NADH Dehydrogenase and a Nanobody: Working Through Replacements at an Interface

The target is a bacterial NADH dehydrogenase chain: MSSRFAFLSEAGMDRSSLIKGLQLVQKKEGFISDEAISAVAGHFAMSEAEVEGVVSFYAQFKRNKPGKYQLSVCDGTACHIKGSSLIQEWISMELGIRPGETDTDALFSLETVACLGCCSLAPVMSINGKVFGKLDRKGTIKILKDYRKNG
The binder is a nanobody, numbered sequentially from its first residue, and its starting design is: QVQLVESGGGSVQPGGSLRLSCVVSGYSISTARLGWFRQVPGKGLEWVSGINNIRNGIYYADSVKGRFTISQDNAKNTVYLQMNSLKPEDTAMYYCAATIYDYSRGRYVLYWGKGTQVTVSS

This is the structural model for those sequences.
Amino acid sequence: MSSRFAFLSEAGMDRSSLIKGLQLVQKKEGFISDEAISAVAGHFAMSEAEVEGVVSFYAQFKRNKPGKYQLSVCDGTACHIKGSSLIQEWISMELGIRPGETDTDALFSLETVACLGCCSLAPVMSINGKVFGKLDRKGTIKILKDYRKNG
Amino acid sequence: QVQLVESGGGSVQPGGSLRLSCVVSGYSISTARLGWFRQVPGKGLEWVSGINNIRNGIYYADSVKGRFTISQDNAKNTVYLQMNSLKPEDTAMYYCAATIYDYSRGRYVLYWGKGTQVTVSS
């Protein structure tokens, strides 16, 4: 086990402390890397598959590092009435991720927020703070593809 | 409102089989993170198995791998746990759980069923 994960001893060695160990990894590294899965599995004497299963169930654990582009979609009542849930689905389908997740290339992270302060422009999303309003499906997908091209 | 209701528990002899069911209402399981947990009285919850529908992953605890099979029926909005080759140490209260995106709260929320008892003894 590398010194990178020596902090796992703070959670103890008992399998009952698996969640504590994963929380320490999430806090220190911002996500649960493949290397972290291996280290946690070794530390608690578990298979990587079992550790992966636990990580996959709890939403607090992120398997991918934060993306270069942070997407935020408003889910407040006014935005919801104007179709913010449709925007979330279009983004999820295009990127293959749900709110709270980052794509496998660590390019995009998706989250929902209560209010972007731009409800009159709904449906709205922001990317790294830049606001895009009055979105339809075609426009939303084009913006995402443009950002994907620019890496 | 999201609700999870387990059924299918009971008493069996070692080596026997049971199939647990968990009917979910108020949310489509096709996009949920689904799991089964178990608890022996006086001990903590133990994760048993799960399906992550977001990443299409199916997972098992080492103690049940090869003996238990998790599955789902999206048309019935139901999650199953087929439990074969049961052992006395599998005796526990079994809980269905789901991590579901709650649009009114803007975040994932963890929901639990009431549990169903599985007893494996001679």
């Amino acid at each position: 086990m590398s010194s990178r994960f020596a902090f796992l001893s703070e959670a103890g060695m008992d399998r009952s402390s698996l969640i504590k160990g994963l929380q320490l990894v999430q806090k220190k590294e911002g996500f649960i890397s493949d290397e972290a899965i291996s280290a946690v599995a070794g530390h608690f004497a578990m298979s990587e598959a079992e550790v992966e299963g636990v990580v996959s169930f709890y939403a607090q654990f992120k398997r991918n590092k934060p993306g270069k582009y942070q997407l935020s979609v408003c889910d407040g009542t006014a935005c919801h009435i104007k179709g913010s849930s449709l925007i979330q689905e279009w983004i999820s389908m295009e990127l293959g991720i749900r709110p709270g997740e980052t794509d496998t290339d660590a390019l995009f992270s998706l989250e929902t927020v209560a209010c972007l302060g731009c409800c009159s422009l709904a449906p709205v999303m922001s990317i790294n703070g830049k606001v895009f309003g009055k979105l339809d499906r075609k426009g939303t997908i084009k913006i995402l593809k443009d950002y994907r091209k620019n890496g | 409102q999201v609700q999870l209701v387990e059924s299918g528990g009971g008493s069996v002899q070692p080596g026997g089989s049971l199939r647990l069911s968990c009917v979910v209402s108020g949310y489509s399981i096709s996009t949920a993170r689904l799991g089964w947990f178990r608890q022996v009285p006086g001990k903590g919850l133990e994760w048993v198995s799960g399906i992550n529908n977001i990443r299409n992953g199916i997972y098992y605890a080492d103690s049940v791998k090869g003996r238990f099979t998790i599955s789902q029926d999206n048309a019935k909005n139901t999650v199953y746990l087929q439990m074969n080759s049961l052992k006395p140490e599998d005796t526990a209260m079994y809980y269905c759980a789901a991590t579901i995106y709650d649009y009114s709260r803007g975040r994932y929320v963890l929901y639990w069923g009431k549990g169903t008892q599985v007893t494996v003894s001679s």
Every structure and every binding effect described here is computed, and none has been measured in a laboratory.

Problem: Step 1 applies I54K/Y59N to the starting design. Both positions are in CDR2. I54 packs against target R98, and Y59 lies across target E52, G53 and S56. What does the pair do?

Solution: The predicted effect is negative, so the starting design remains the best design so far. The model gives no reliable placement for the variant, so its new contacts are unknown. One possible reason is that K54 brings a positive charge towards R98, which is also positive.

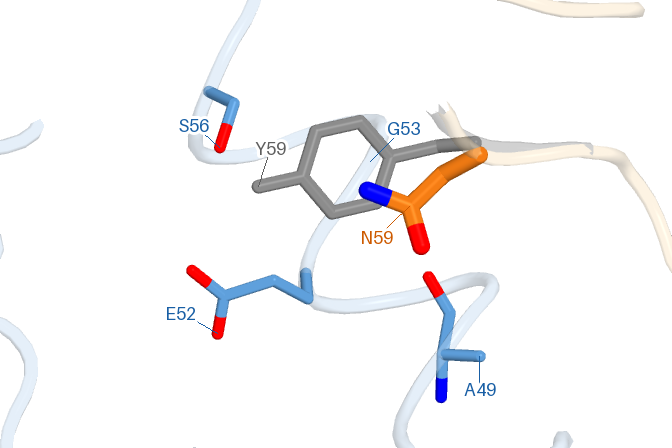
Close-up of Y59N laid onto the earlier design's pose, with the old side chain gray, the new one orange and target residues A49, E52, G53 and S56 blue. Throughout, dashed lines are the polar contacts of just the one model drawn; the text counts only contacts that most of the models share.

Problem: Step 2 tries G35N/Y103M. G35, in CDR1, makes only slight contact with target F57. Y103, in CDR3, rests on target Q88. Does the pair help?

Solution: It scores below the best design so far and is dropped. Its pose is too uncertain to show what N35 or M103 touches. Asparagine's extra bulk in place of glycine may be hard to fit, but the two replacements are not separated.

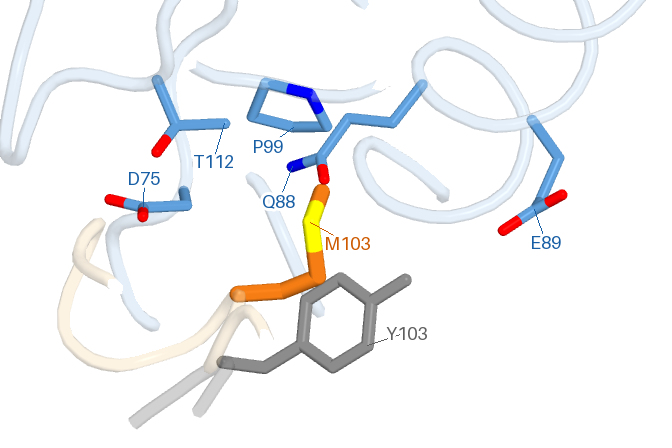
Close-up of Y103M laid onto the earlier design's pose, with target residues D75, Q88, E89, P99 and T112.

Problem: Step 3 returns to CDR2 with I54H/Y59I. As before, I54 packs against target R98 and Y59 covers E52, G53 and S56. Can histidine and isoleucine take over?

Solution: The modelled interaction gets weaker, and the best design so far stands. Again no dependable pose shows the new contacts. Isoleucine is greasy but lacks tyrosine's broad aromatic ring, which may matter on this patch.

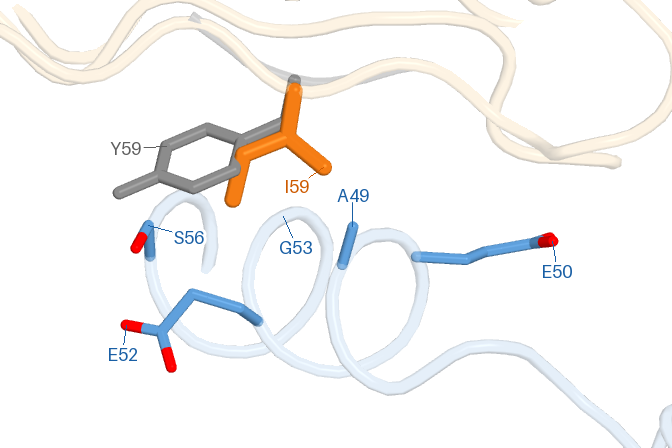
Close-up of Y59I laid onto the earlier design's pose, with target residues A49, E50, E52, G53 and S56.

Problem: Step 4 makes R33S/L34Y in CDR1. R33 packs on target F57 and forms a salt bridge with target E101, while L34 only grazes F57. What follows?

Solution: This variant scores below the best design so far, which is kept. The model is unsure where the variant sits. Serine is short and uncharged, so it cannot replace arginine's salt bridge, a likely but unproven part of the loss.

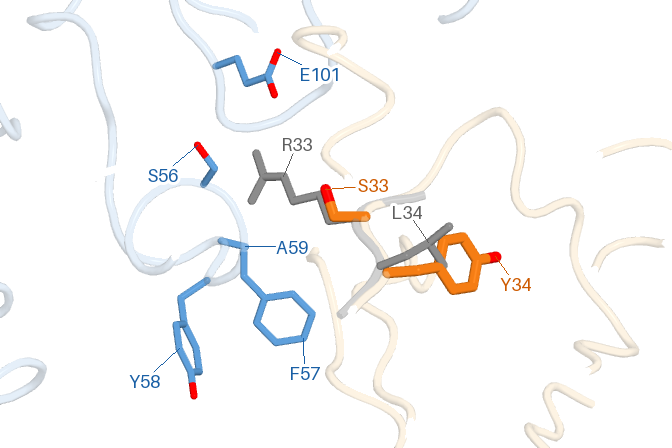
Close-up of R33S and L34Y laid onto the earlier design's pose, with target residues S56, F57, Y58, A59 and E101.

Problem: Step 5 combines R33L/G35N. R33 still has its packing on target F57 and its salt bridge with E101, and G35 still touches F57 lightly. Is a greasy residue at 33 a fair exchange?

Solution: The predicted effect is negative, and the replacements are not carried forward. The new contacts cannot be read with confidence. Leucine has some bulk but no charge to pair with E101, which may count against it; N35 may contribute too.

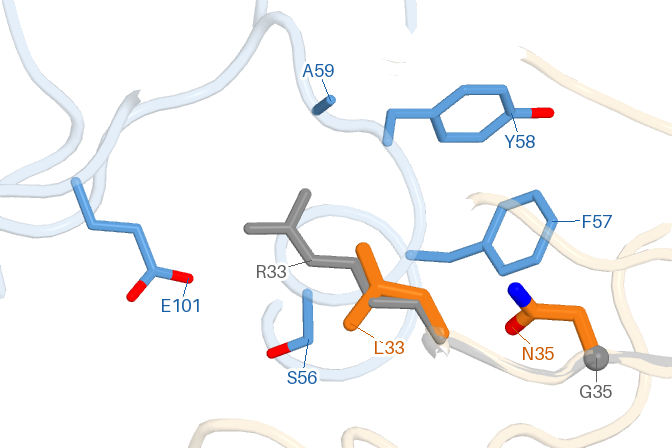
Close-up of R33L and G35N laid onto the earlier design's pose, with target residues S56, F57, Y58, A59 and E101.

Problem: Step 6 makes R55K/Y108D. R55, in CDR2, has faint contact with target N64 and T104. Y108, in CDR3, packs on target A59, and its side chain hydrogen-bonds to the backbone of P99. What does an acid at 108 do?

Solution: The variant scores above the starting design and becomes the best design so far. K55 has no steady contact with the target. D108 keeps its packing on A59 and gains a salt bridge with R98. Opposite charges plausibly help here, though the pair is only tested together.

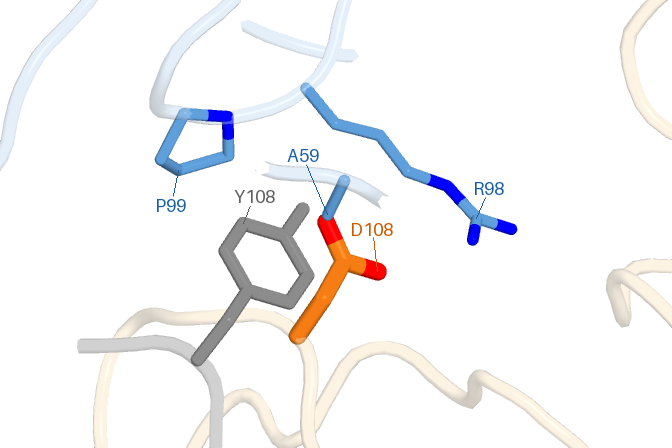
Close-up of Y108D with target residues A59, R98 and P99.

Problem: Step 7 adds Y103M/L110E, both in CDR3. Y103 now packs on target E89, and L110 packs on target F57. Can the design afford to change both?

Solution: The modelled interaction gets stronger, and both replacements are carried forward. M103 finds no steady partner, but E110 packs on A59 and its side chain hydrogen-bonds to that residue's backbone. The pose also shifts: R33 gives up F57 and E101 for a hydrogen bond to the backbone of S56, and W112 reaches F57. E110's polar contact may contribute, but the shift prevents a clean assignment.

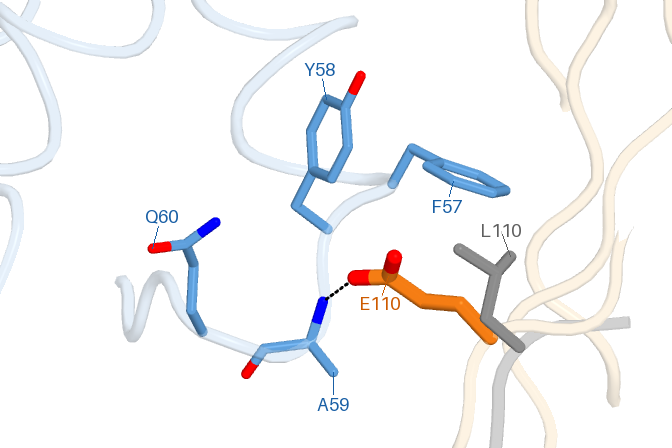
Close-up of L110E with target residues F57, Y58, A59 and Q60.

Problem: Step 8 puts serine at two positions, R33S/D108S. R33 now hydrogen-bonds to the backbone of target S56, and D108 packs on target A59. How much do these side chains matter?

Solution: The variant scores far below the best design so far, which is unchanged. No trustworthy pose shows what either serine does. Losing arginine's long, charged side chain may be costly, but this step alone cannot divide the blame.

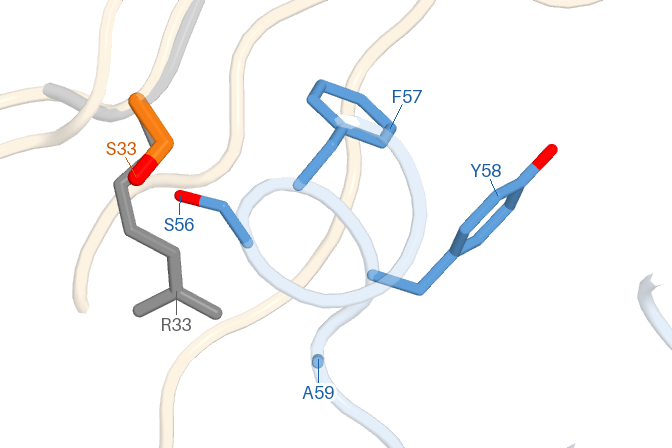
Close-up of R33S laid onto the earlier design's pose, with target residues S56, F57, Y58 and A59.

Problem: Step 9 makes R33Y/Y59N. R33 holds the backbone of target S56, and Y59 packs on target E52, G53 and S56. Could an aromatic ring at 33 make up for losing one at 59?

Solution: The predicted effect is negative, and the pair is set aside. Y33 does well for contacts, packing on F57, A59 and A114 and hydrogen-bonding to the backbone of A114. N59, however, only brushes G53 and S56. The smaller, non-aromatic side chain at 59 probably gives up more than Y33 returns.

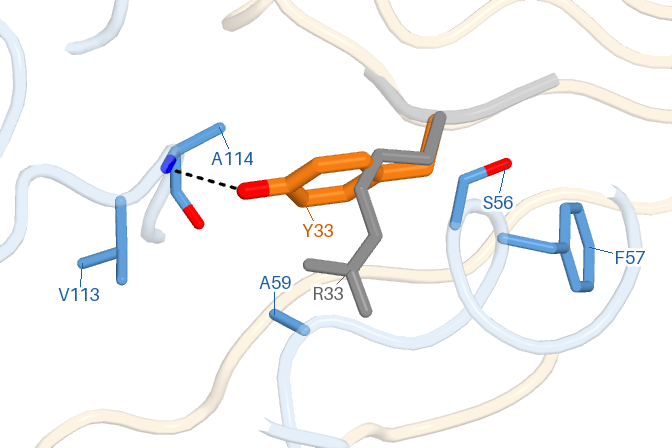
Close-up of R33Y with the old binder laid onto the new pose and target residues S56, F57, A59, V113 and A114.

Problem: Step 10 tests G35L/Y101E. G35 has slight contact with target F57, and Y101, in CDR3, packs on target P99. Will the interface accept them?

Solution: It scores far below the best design so far, which stays in place. The new contacts cannot be determined. Glutamate lacks the aromatic ring that packs on P99, one possible cause alongside leucine's added bulk at 35.

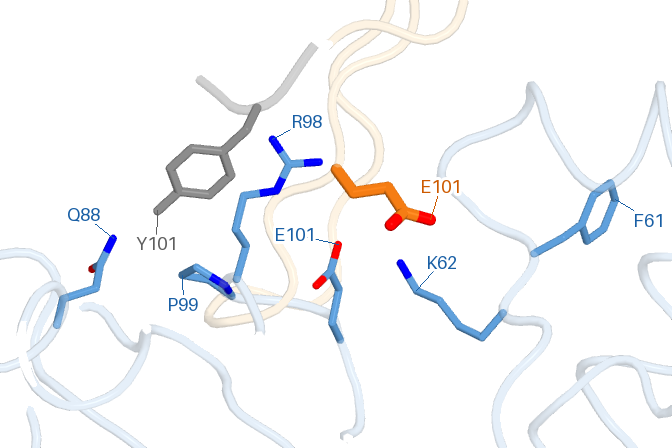
Close-up of Y101E laid onto the earlier design's pose, with target residues F61, K62, Q88, R98, P99 and E101.

Problem: Step 11 makes Y59F/D108S. Y59 packs on target E52, G53 and S56, and D108 packs on target A59. The first replacement removes only a hydroxyl, and the second removes a charge. What changes?

Solution: Almost nothing: the predicted effect is neutral, and the best design so far is retained. F59 packs on the same three residues, and S108 still packs on A59. The aromatic ring at 59 therefore seems to matter more than its hydroxyl.

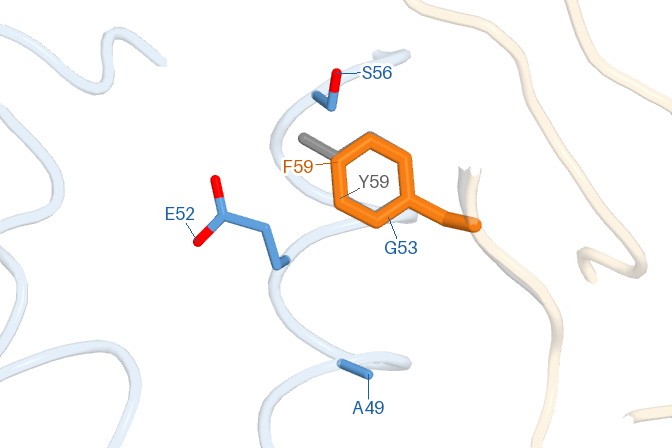
Close-up of Y59F with the old binder laid onto the new pose and target residues A49, E52, G53 and S56.

Problem: Step 12 makes I54Q/E110D. I54 now barely meets target R98. E110 packs on target A59 and hydrogen-bonds to its backbone. Is a shorter acid at 110 good enough?

Solution: The modelled interaction gets much weaker, and neither replacement is kept. Q54 does pack on A114, but D110 loses A59 and only skims Y58. The pose shifts, and T99 and W112 lose their packing on A59 and F57. Aspartate keeps the charge but is shorter, which may explain the lost contact.

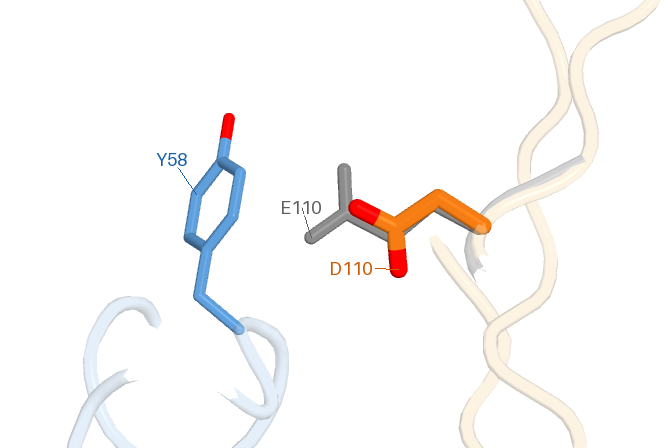
Close-up of E110D with the old binder laid onto the new pose and target residue Y58.

Problem: Step 13 makes T31Y/N56G. T31, in CDR1, barely touches target R98, and N56, in CDR2, has no steady contact. Does a large aromatic residue at 31 pay off?

Solution: The variant scores level with the best design so far, so it is not adopted. Y31 packs on T77 and A114 and hydrogen-bonds to T77, while G56 remains without a steady contact. The contacts do not explain why these additions bring no predicted gain.

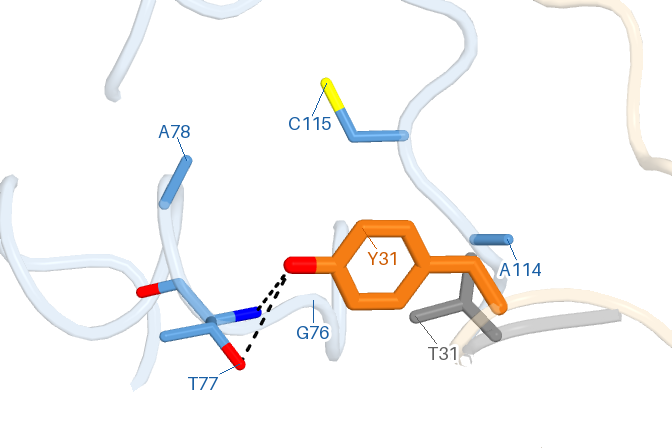
Close-up of T31Y with the old binder laid onto the new pose and target residues G76, T77, A78, A114 and C115.

Problem: Step 14 makes T31Q/I100G. T31 again barely touches target R98, and I100, in CDR3, has no steady contact. What do a longer polar side chain and a glycine bring?

Solution: The predicted effect is positive, and this variant becomes the best design so far. Q31 packs on D75 and T77 and hydrogen-bonds to T77; G100 just touches A114. The pose shifts, so Y27 packs on L116, T99 on F57 and Y101 on S72, while R33 and E110 lose their hydrogen bonds to the backbones of S56 and A59. Q31's polar contact may help, but glycine's small size may also let the loop resettle.

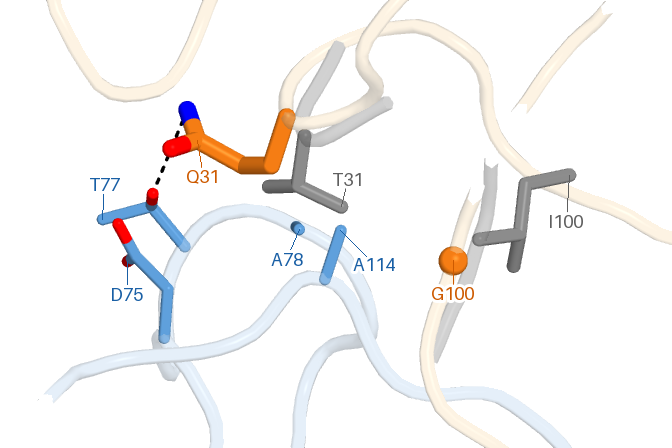
Close-up of T31Q and I100G with the old binder laid onto the new pose and target residues D75, T77, A78 and A114.

Problem: Step 15 makes S30L/D108I. S30, in CDR1, lightly touches target T77 and A78, and D108 packs on target A59. Do two greasier residues suit these places?

Solution: The variant scores far below the best design so far and is rejected. L30 has no steady contact, and I108 barely reaches A59. As the pose shifts, Y27 loses L116, Q31 loses its hydrogen bond to T77, and Y101 loses S72. Exchanging polar side chains for greasy ones appears unfavorable, though the two effects are not separated.

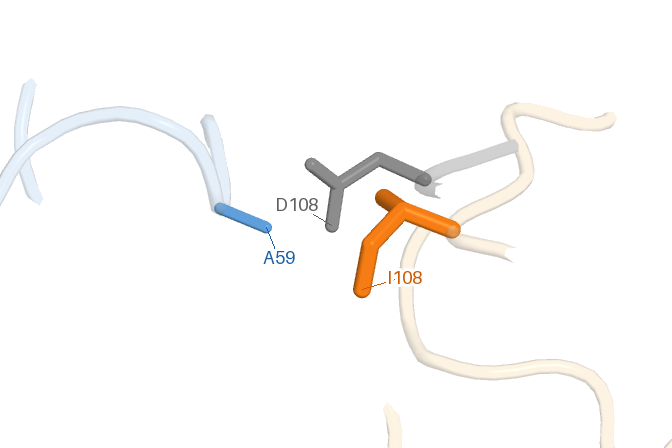
Close-up of D108I with the old binder laid onto the new pose and target residue A59.

The overall best is the design from step 14, which carries T31Q/R55K/I100G/Y103M/Y108D/L110E and is predicted to be far better than the start: QVQLVESGGGSVQPGGSLRLSCVVSGYSISQARLGWFRQVPGKGLEWVSGINNIKNGIYYADSVKGRFTISQDNAKNTVYLQMNSLKPEDTAMYYCAATGYDMSRGRDVEYWGKGTQVTVSS

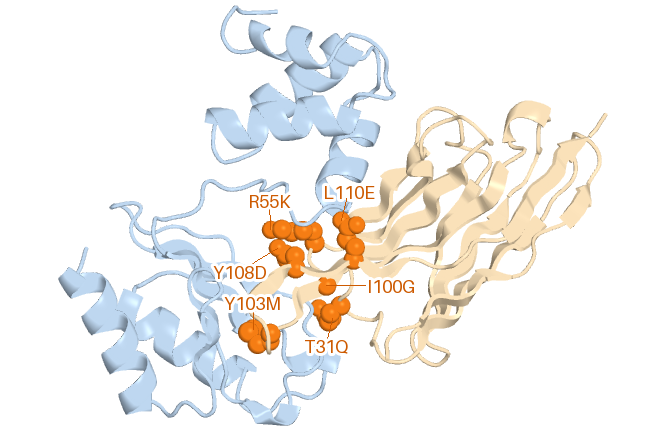
The whole final complex, with the target pale blue, the binder pale orange and the side chains that differ from the start shown as orange spheres.

What does this target want from a binder? The predictions favor an aromatic residue at 59, over target E52, G53 and S56: phenylalanine is tolerated, while the variants with asparagine or isoleucine all fall short. They favor keeping R33, since serine, leucine and tyrosine all come with losses, though always beside another replacement, and R33 has no listed contact in the final model. Glycine at 35 also looks safest.

At 108, near A59, a small polar residue seems suitable: aspartate arrives with a gain, serine is neutral in one pair, and isoleucine accompanies a large loss. At 110, glutamate looks better than the shorter aspartate. At 31, glutamine appears in a better design, while tyrosine brings contacts without a gain.

In the final model, F37, A97 and T99 pack on F57, W47 packs on E50, G53 and V54, and D62 hydrogen-bonds to S47. Y27, V109 and Y111 gather on L116, M103 packs on V73, V124 and M125, and Y101 packs on S72 and V113 and hydrogen-bonds to S126. Of these, only 101 and 103 are varied here. Glutamate at 101 comes with a large loss, so tyrosine is the safer choice, while methionine at 103 appears in both a losing pair and a winning one. What to avoid, then, is stripping the ring from 59, adding bulk at 35, or placing greasy residues at 30 and 108 together.